Side-chain swaps in a minibinder against a glycosyltransferase

The target was a glycosyltransferase from Alphaproteobacteria.

Target sequence: MQADQHLIVMVKFPAAGRVKTRLAKDIGRVAAAWWFRHQVRSLLRRLDDPRWQIWLSVAPDTALESSVWPLHFPRISQGQGDLGARMRGAFEALPKGRACLIGGDIPSVEKAHISEAFAALGRHEAVFGPATDGGFWLTGFRRTRPLPPQLFEGVRWSSAQTLSDCLATLQGQSCGLVAELSDVDTARDLPKP

Starting binder sequence: SEERERRRLRRRIYRIARRIAKATGRNPKAVERFFKRIMRTMSLSELRDLLRFLEAELAELAQ

Modelled complex:
């Protein structure tokens, strides 16, 4: 069975001034864009595993076929709308099977974290990986039934309430939590030497 | 040798990054610390890619 587990990595074209804008204040927009591209490429290499199929959910739609990302991963457009609409669209675009979704800028994620999330979907209909700031670094669904009709609606994105708001939209689907992680968003959050 | 090439690339990257920082009103030492951290784990090809990227940025600033 080639792929009954799908890993969506949300990526966007690394345009200067549009990625890592907080880091850009410290090191400049061009260097920040380069670093973003480098981190996403490194992440994709690190997470490539025969236990799951990586899918790139690409923004903007005009960058869907850009060679900035490895061409051998299947791609889907993020489309329009807020983060919730884009994530829901990504889950709905995939073949059958369990699916997990992460952002492209989480340098601490390893294969073991992804494997744990897929294992949790054996016991739960949904999974979240909490972030230390009240958000999440991973969300996933077993997808043995349709996603909740109002999934991700009304969520306060980029806030301390993001995860709790998302959980409220699950409408009775059971949910597991996996490892809590933090993201790098400023120079002080970079790995130590 | 590979280690000699790494030292050469690192020195060039530091020099150019500091010049770009000065030209754009940023703290050169903070920028150098960032690059020192990230270069610890880079391959030679990644170091060369970073150098080409910074050289292009510096040339753009010189107008």
């Amino acid at each position: 069975m080639q792929a009954d587990q799908h890993l969506i990595v949300m990526v966007k074209f690394p345009a200067a001034g549009r990625v890592k804008t907080r880091l850009a204040k410290d090191i400049g927009r061009v260097a920040a864009a380069w670093w973003f591209r480098h981190q996403v490429r490194s992440l994709l290499r690190r997470l490539d595993d025969p236990r799951w199929q990586i899918w790139l959910s690409v923004a903007p739609d005009t960058a869907l076929e850009s060679s900035v990302w490895p061409l051998h991963f299947p791609r889907i457009s993020q489309g329009q709308g807020d983060l919730g609409a884009r994530m829901r669209g990504a889950f709905e675009a995939l073949p059958k099977g369990r699916a997990c979704l992460i952002g492209g800028d989480i340098p601490s994620v390893e294969k073991a974290h992804i494997s744990e999330a897929f294992a949790a979907l054996g016991r739960h209909e949904a999974v979240f990986g909490p972030a230390t700031d009240g958000g999440f670094w991973l969300t996933g669904f077993r997808r043995t039934r349709p996603l909740p009709p109002q999934l991700f609606e009304g969520v306060r994105w980029s806030s301390a309430q993001t995860l709790s708001d998302c959980l409220a939209t699950l409408q009775g689907q059971s949910c597991g939590l996996v490892a809590e992680l933090s993201d790098v968003d400023t120079a002080r959050d970079l790995p130590k030497p | 040798s590979e280690e000699r090439e790494r030292r050469r690339l690192r020195r060039r990257i530091y020099r150019i990054a500091r010049r770009i920082a000065k030209a754009t009103g940023r703290n050169p030492k903070a920028v150098e610390r960032f690059f020192k951290r990230i270069m610890r784990t880079m391959s030679l090809s990644e170091l060369r890619d970073l150098l080409r990227f910074l050289e292009a940025e510096l040339a753009e600033l010189a107008q």

All structures and binding effects described here were computed rather than measured.

The first variant put glutamine in place of Arg40, in the binder's second helix, and predicted binding was preserved. Neither it nor the starting design settled into a reliable position on the target, so no contacts could be read. The starting design remained the best design so far.

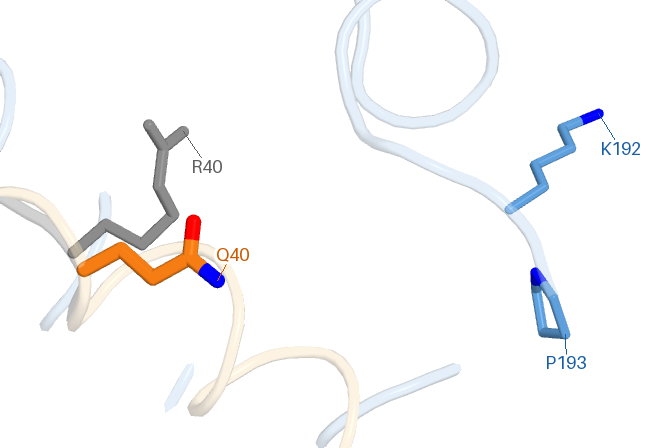
Glutamine in place of Arg40 near target Lys192 and Pro193, with the old side chain gray, the new one orange and target residues blue. Each close-up shows one of several predicted models, with close polar atoms joined by dashes; the text counts only contacts that most of the models share.

With alanine in place of loop residue Arg26 and glycine in place of Phe34 in the second helix, the binder roughly matched the starting design in predicted binding. Its placement was still uncertain, so losing these large side chains said little about their value. Neither swap was kept.

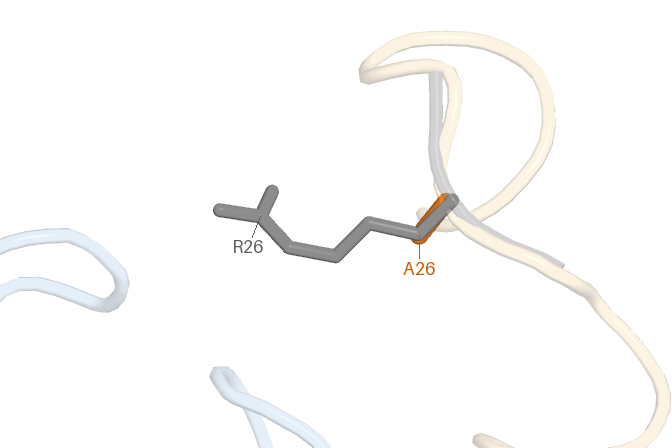
Alanine in place of Arg26, with the old binder laid onto the new pose and no target residue close enough to draw.

Alanine in place of Val31, in the second helix, had no clear effect on modelled binding. The variant could be placed on the target, but the small side chain only grazed target Asp26 and Ile27. Valine stayed.

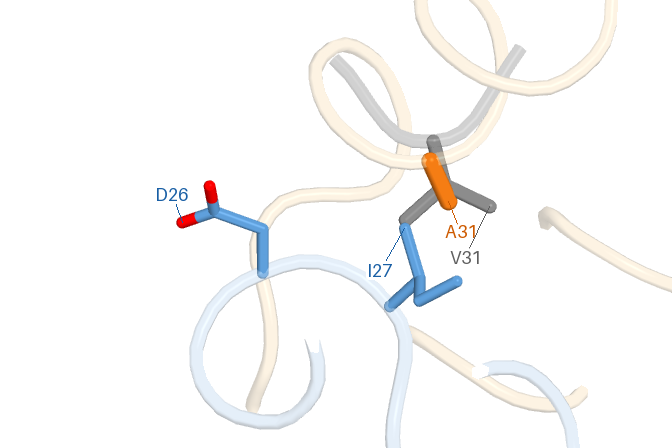
Alanine in place of Val31, beside target Asp26 and Ile27.

The variant with alanine in place of Ile38, further along that helix, was predicted to bind more strongly. Where the isoleucine design had no dependable pose, Ala38 lay against target Trp34 and Trp35. A methyl group may have let the helix approach these broad rings more closely than a branched side chain could. This became the best design so far.

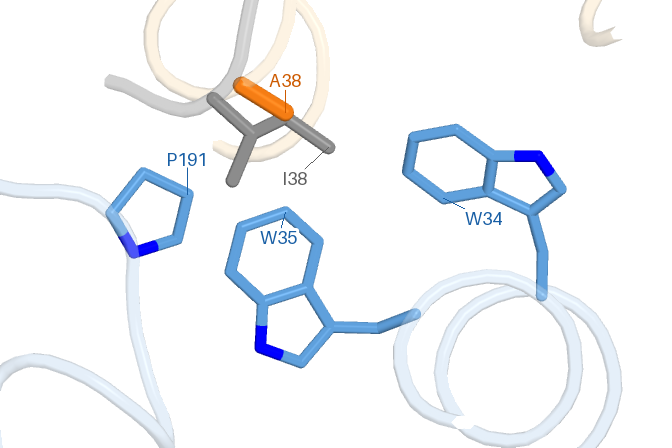
Alanine in place of Ile38, with target Trp34, Trp35 and Pro191.

With phenylalanine in place of Leu50, in the third helix, predicted engagement with the target faded. Leucine had rested on target Trp34, and the variant lost its defined placement. The rigid ring perhaps fitted that spot less well, and leucine was retained.

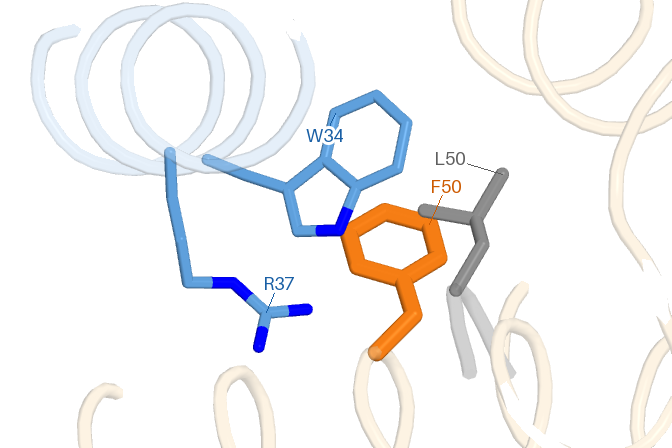
Phenylalanine in place of Leu50, near target Trp34 and Arg37.

With glutamate in place of Thr24, in the first helix, predicted binding improved greatly. Threonine had made no consistent contact. Glutamate reached target Gly28 and Val30 and hydrogen-bonded to the backbone of Arg29 and Val30, while binder Phe53 gained packing on Val30. Those target residues begin a helix, where exposed backbone NH groups favor a carboxylate, so the glutamate plausibly anchored the binder by capping it. The swap was carried forward alongside Ala38.

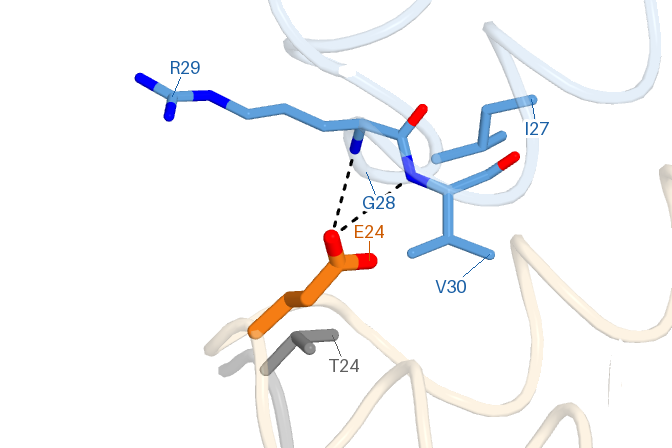
Glutamate in place of Thr24, with target Ile27, Gly28, Arg29 and Val30.

Carrying tryptophan in place of both Phe34 and third-helix Glu57, the binder fell far short of the best design so far in predicted binding. Phe34 had nestled among target Ile27, Ala31, Trp34, Trp35 and Pro191, and Glu57 had leaned on Val30. The variant had no reliable pose. Either bulky ring could have been responsible, and both were dropped.

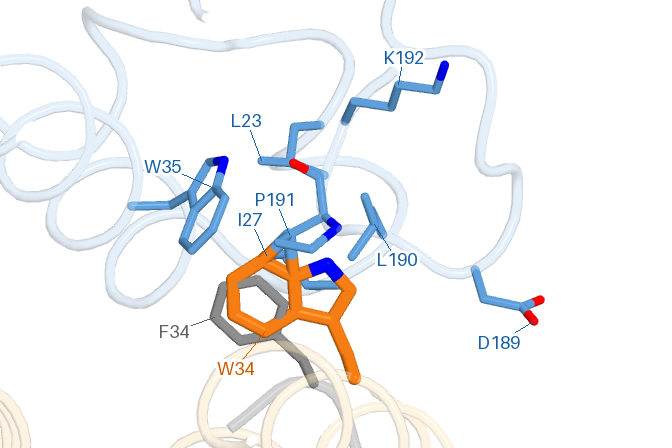
Tryptophan in place of Phe34, with target residues including Ile27, Trp35 and Pro191.

Methionine in place of Glu46, in the third helix, left computed binding about the same. It gave up a salt bridge to target Arg45 and merely brushed His38, which suggests that this charge pair contributed little. Glutamate remained.

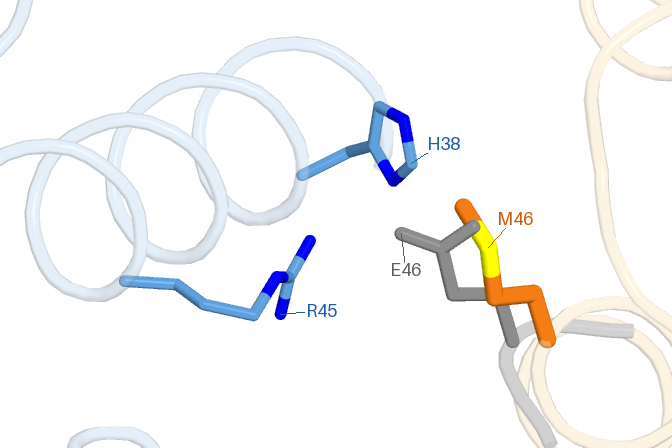
Methionine in place of Glu46, with target His38 and Arg45.

The variant with only tryptophan in place of Phe34 was expected to bind much less strongly. The indole still met target Ile27 and Trp35, but lost phenylalanine's packing on Ala31, Trp34 and Pro191, as though it were too large to seat in the same hollow. This swap was enough for a large predicted loss without any change at Glu57, and it was discarded.

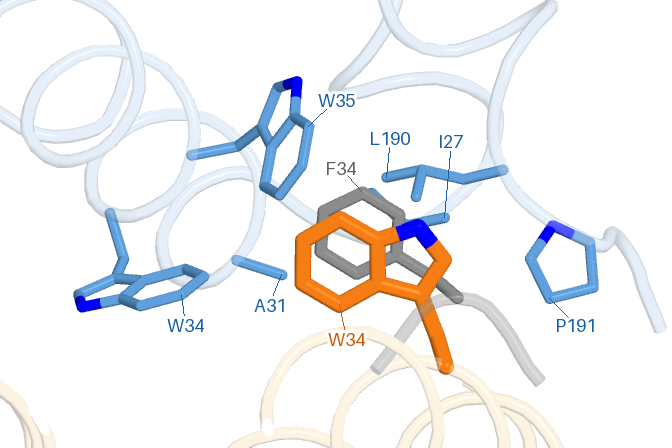
Tryptophan in place of Phe34, among target Ile27, Ala31, Trp34, Trp35 and Pro191.

With alanine in place of Phe34 and phenylalanine in place of Leu50, modelled engagement weakened sharply. The complex became too uncertain to assign contacts. Alanine would be expected to leave the hollow around Phe34 largely empty, but the accompanying swap had already been unfavorable against target Trp34, so the loss could not be pinned on either. Neither was kept.

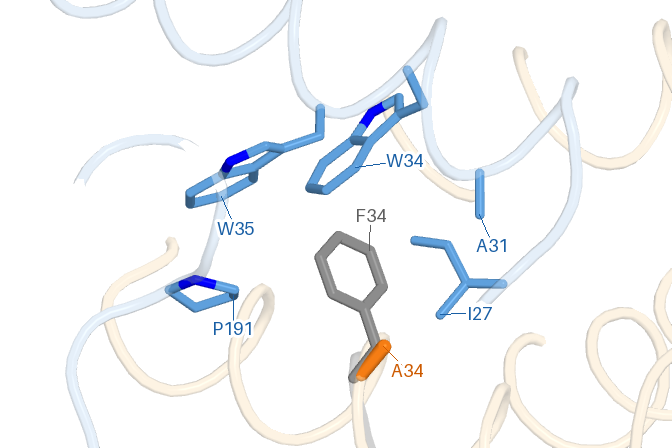
Alanine in place of Phe34, with the variant laid onto the earlier design's pose beside target Ile27, Ala31, Trp34, Trp35 and Pro191.

When phenylalanine in place of Leu50 was tried alone, now with Glu24 present, predicted binding was severely impaired. The ring still touched target Trp34, as leucine had, but binder Phe35 lost its packing on Trp34 and binder Phe53 lost Val30. The extra bulk seems to have disturbed its neighbors, so leucine stayed. It also meant that the preceding loss need not have come from Ala34.

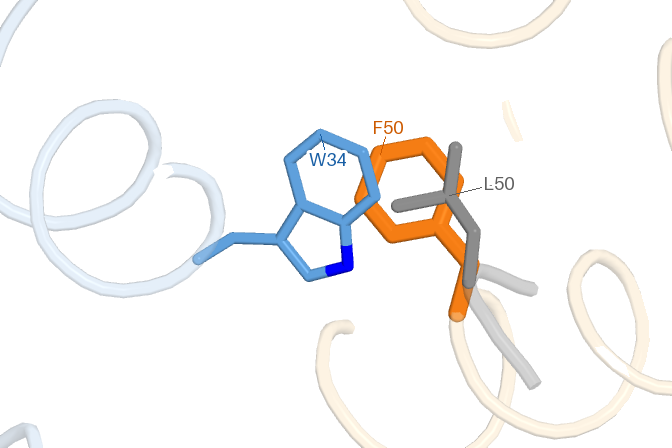
Phenylalanine in place of Leu50, against target Trp34.

The binder carrying tryptophan in place of Phe53, in the third helix, was predicted to match the best design so far. Phenylalanine had covered target Val30 and Trp34. Tryptophan kept Trp34, let go of Val30 and reached Pro14, Ala33 and Arg37. There was apparently room for a larger ring, but its wider reach brought no clear gain and it was not adopted.

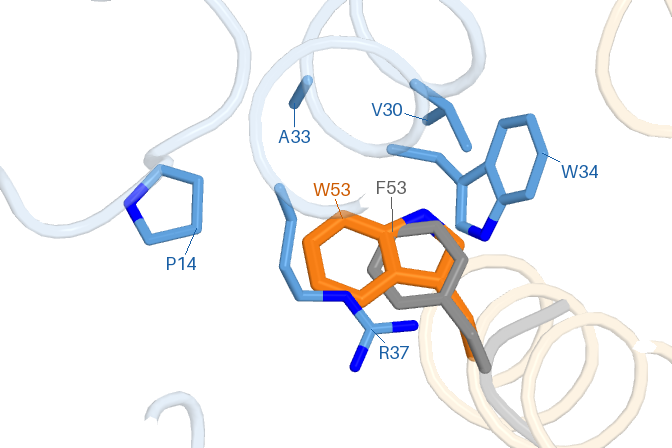
Tryptophan in place of Phe53, with target Pro14, Val30, Ala33, Trp34 and Arg37.

Isoleucine in place of Arg26, together with leucine in place of Met42, enhanced predicted binding. Both sat in binder loops. Ile26 kept arginine's packing on target Ile27 and Gly28 but gave up a hydrogen bond to the backbone of Ala24, while Leu42 kept methionine's contact with Trp34 and lost His38. Meanwhile, binder Glu24 gained a salt bridge to target Arg29. Removing the nearby positive charge of Arg26 may have freed the glutamate for that pairing, although neither swap was tested alone. Both entered the best design so far.

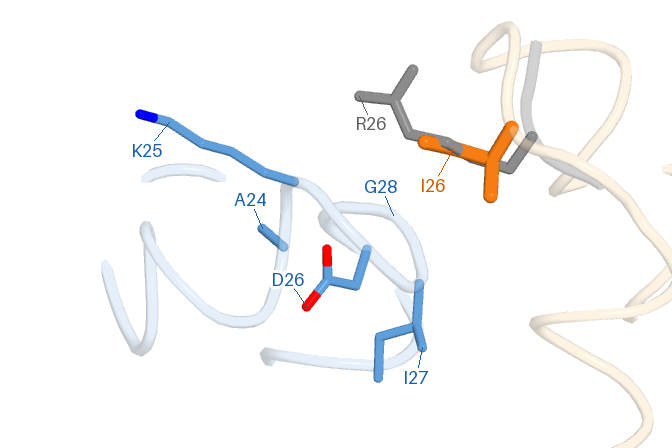
Isoleucine in place of Arg26, alongside the target stretch from Ala24 to Gly28.

The variant with isoleucine in place of Glu24 was predicted to bind far less strongly. It made only glancing contact with target Gly28, Arg29 and Val30, and its hydrocarbon side chain could supply neither the backbone hydrogen bonds nor the salt bridge. That supported the idea of a polar anchor, and glutamate was retained.

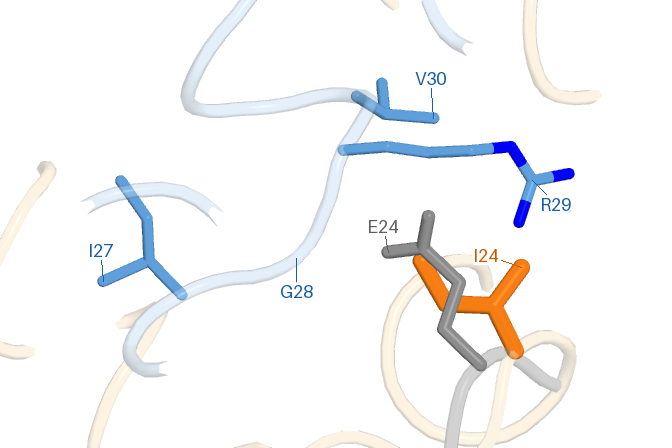
Isoleucine in place of Glu24, with target Ile27, Gly28, Arg29 and Val30.

With tryptophan in place of Ile26, computed engagement declined. The ring kept contact with target Gly28 but traded Ile27 for Lys25. Binder Glu24 also lost its packing on Gly28 and Arg29, and Phe53 came off Val30, suggesting that the bulky group had shifted the binder near its anchor. Isoleucine stayed.

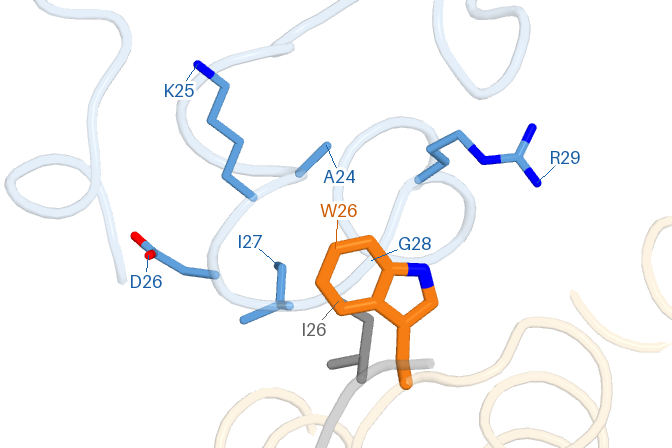
Tryptophan in place of Ile26, alongside the target stretch from Ala24 to Arg29.

With leucine in place of Glu24 and methionine in place of Glu46, predicted binding was heavily impaired. The swaps removed the carboxylates that had engaged target Arg29, Val30 and Arg45, and no reliable pose remained. Since Met46 alone had been tolerated earlier and Ile24 had not, the change at position 24 was the likelier cause. Neither was kept.

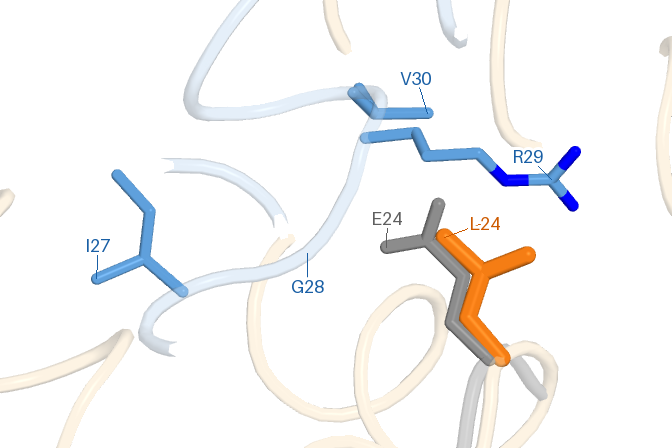
Leucine in place of Glu24, with the variant laid onto the earlier design's pose beside target Ile27, Gly28, Arg29 and Val30.

The best design overall carried Glu24, Ile26, Ala38 and Leu42. It had a confidently modelled interface and was predicted to bind far better than the starting design.

Final binder sequence: SEERERRRLRRRIYRIARRIAKAEGINPKAVERFFKRAMRTLSLSELRDLLRFLEAELAELAQ

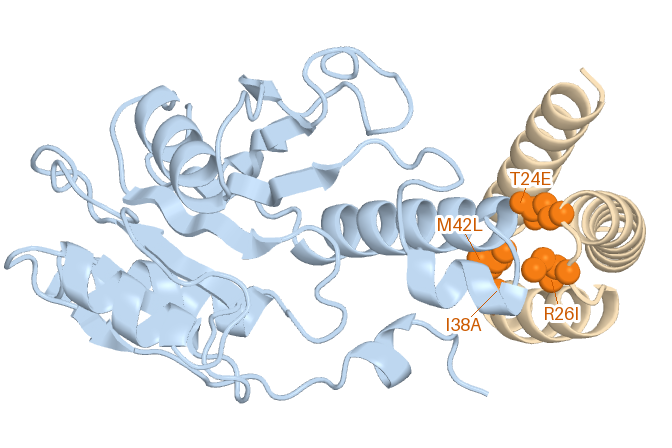
The whole final complex, with the target pale blue, the binder pale orange and the side chains that differ from the start shown as orange spheres.

Against this target, the predictions favored a polar anchor beside closely fitted hydrophobic packing. The anchor was glutamate at binder position 24, hydrogen-bonded to the backbone of target Arg29 and Val30 and paired with the Arg29 side chain. The packing centered on target Trp34, which was contacted by binder Phe34, Phe35, Ala38, Leu42, Leu50 and Phe53. Binder Ile26 and Val31 covered target Ile27, Ile20 and Glu57 lay on Val30, and Arg37 lay on Pro191.

Size mattered within that patch. The predictions favored phenylalanine at position 34, a small side chain at 38 and leucine at 50, with isoleucine at 26 and leucine at 42 supported as a pair. Position 53 accepted either phenylalanine or tryptophan, and the salt bridge from position 46 appeared dispensable. They argued against a hydrophobic residue at 24, tryptophan at 26 or 34, and phenylalanine at 50, where added bulk came at the expense of neighboring contacts.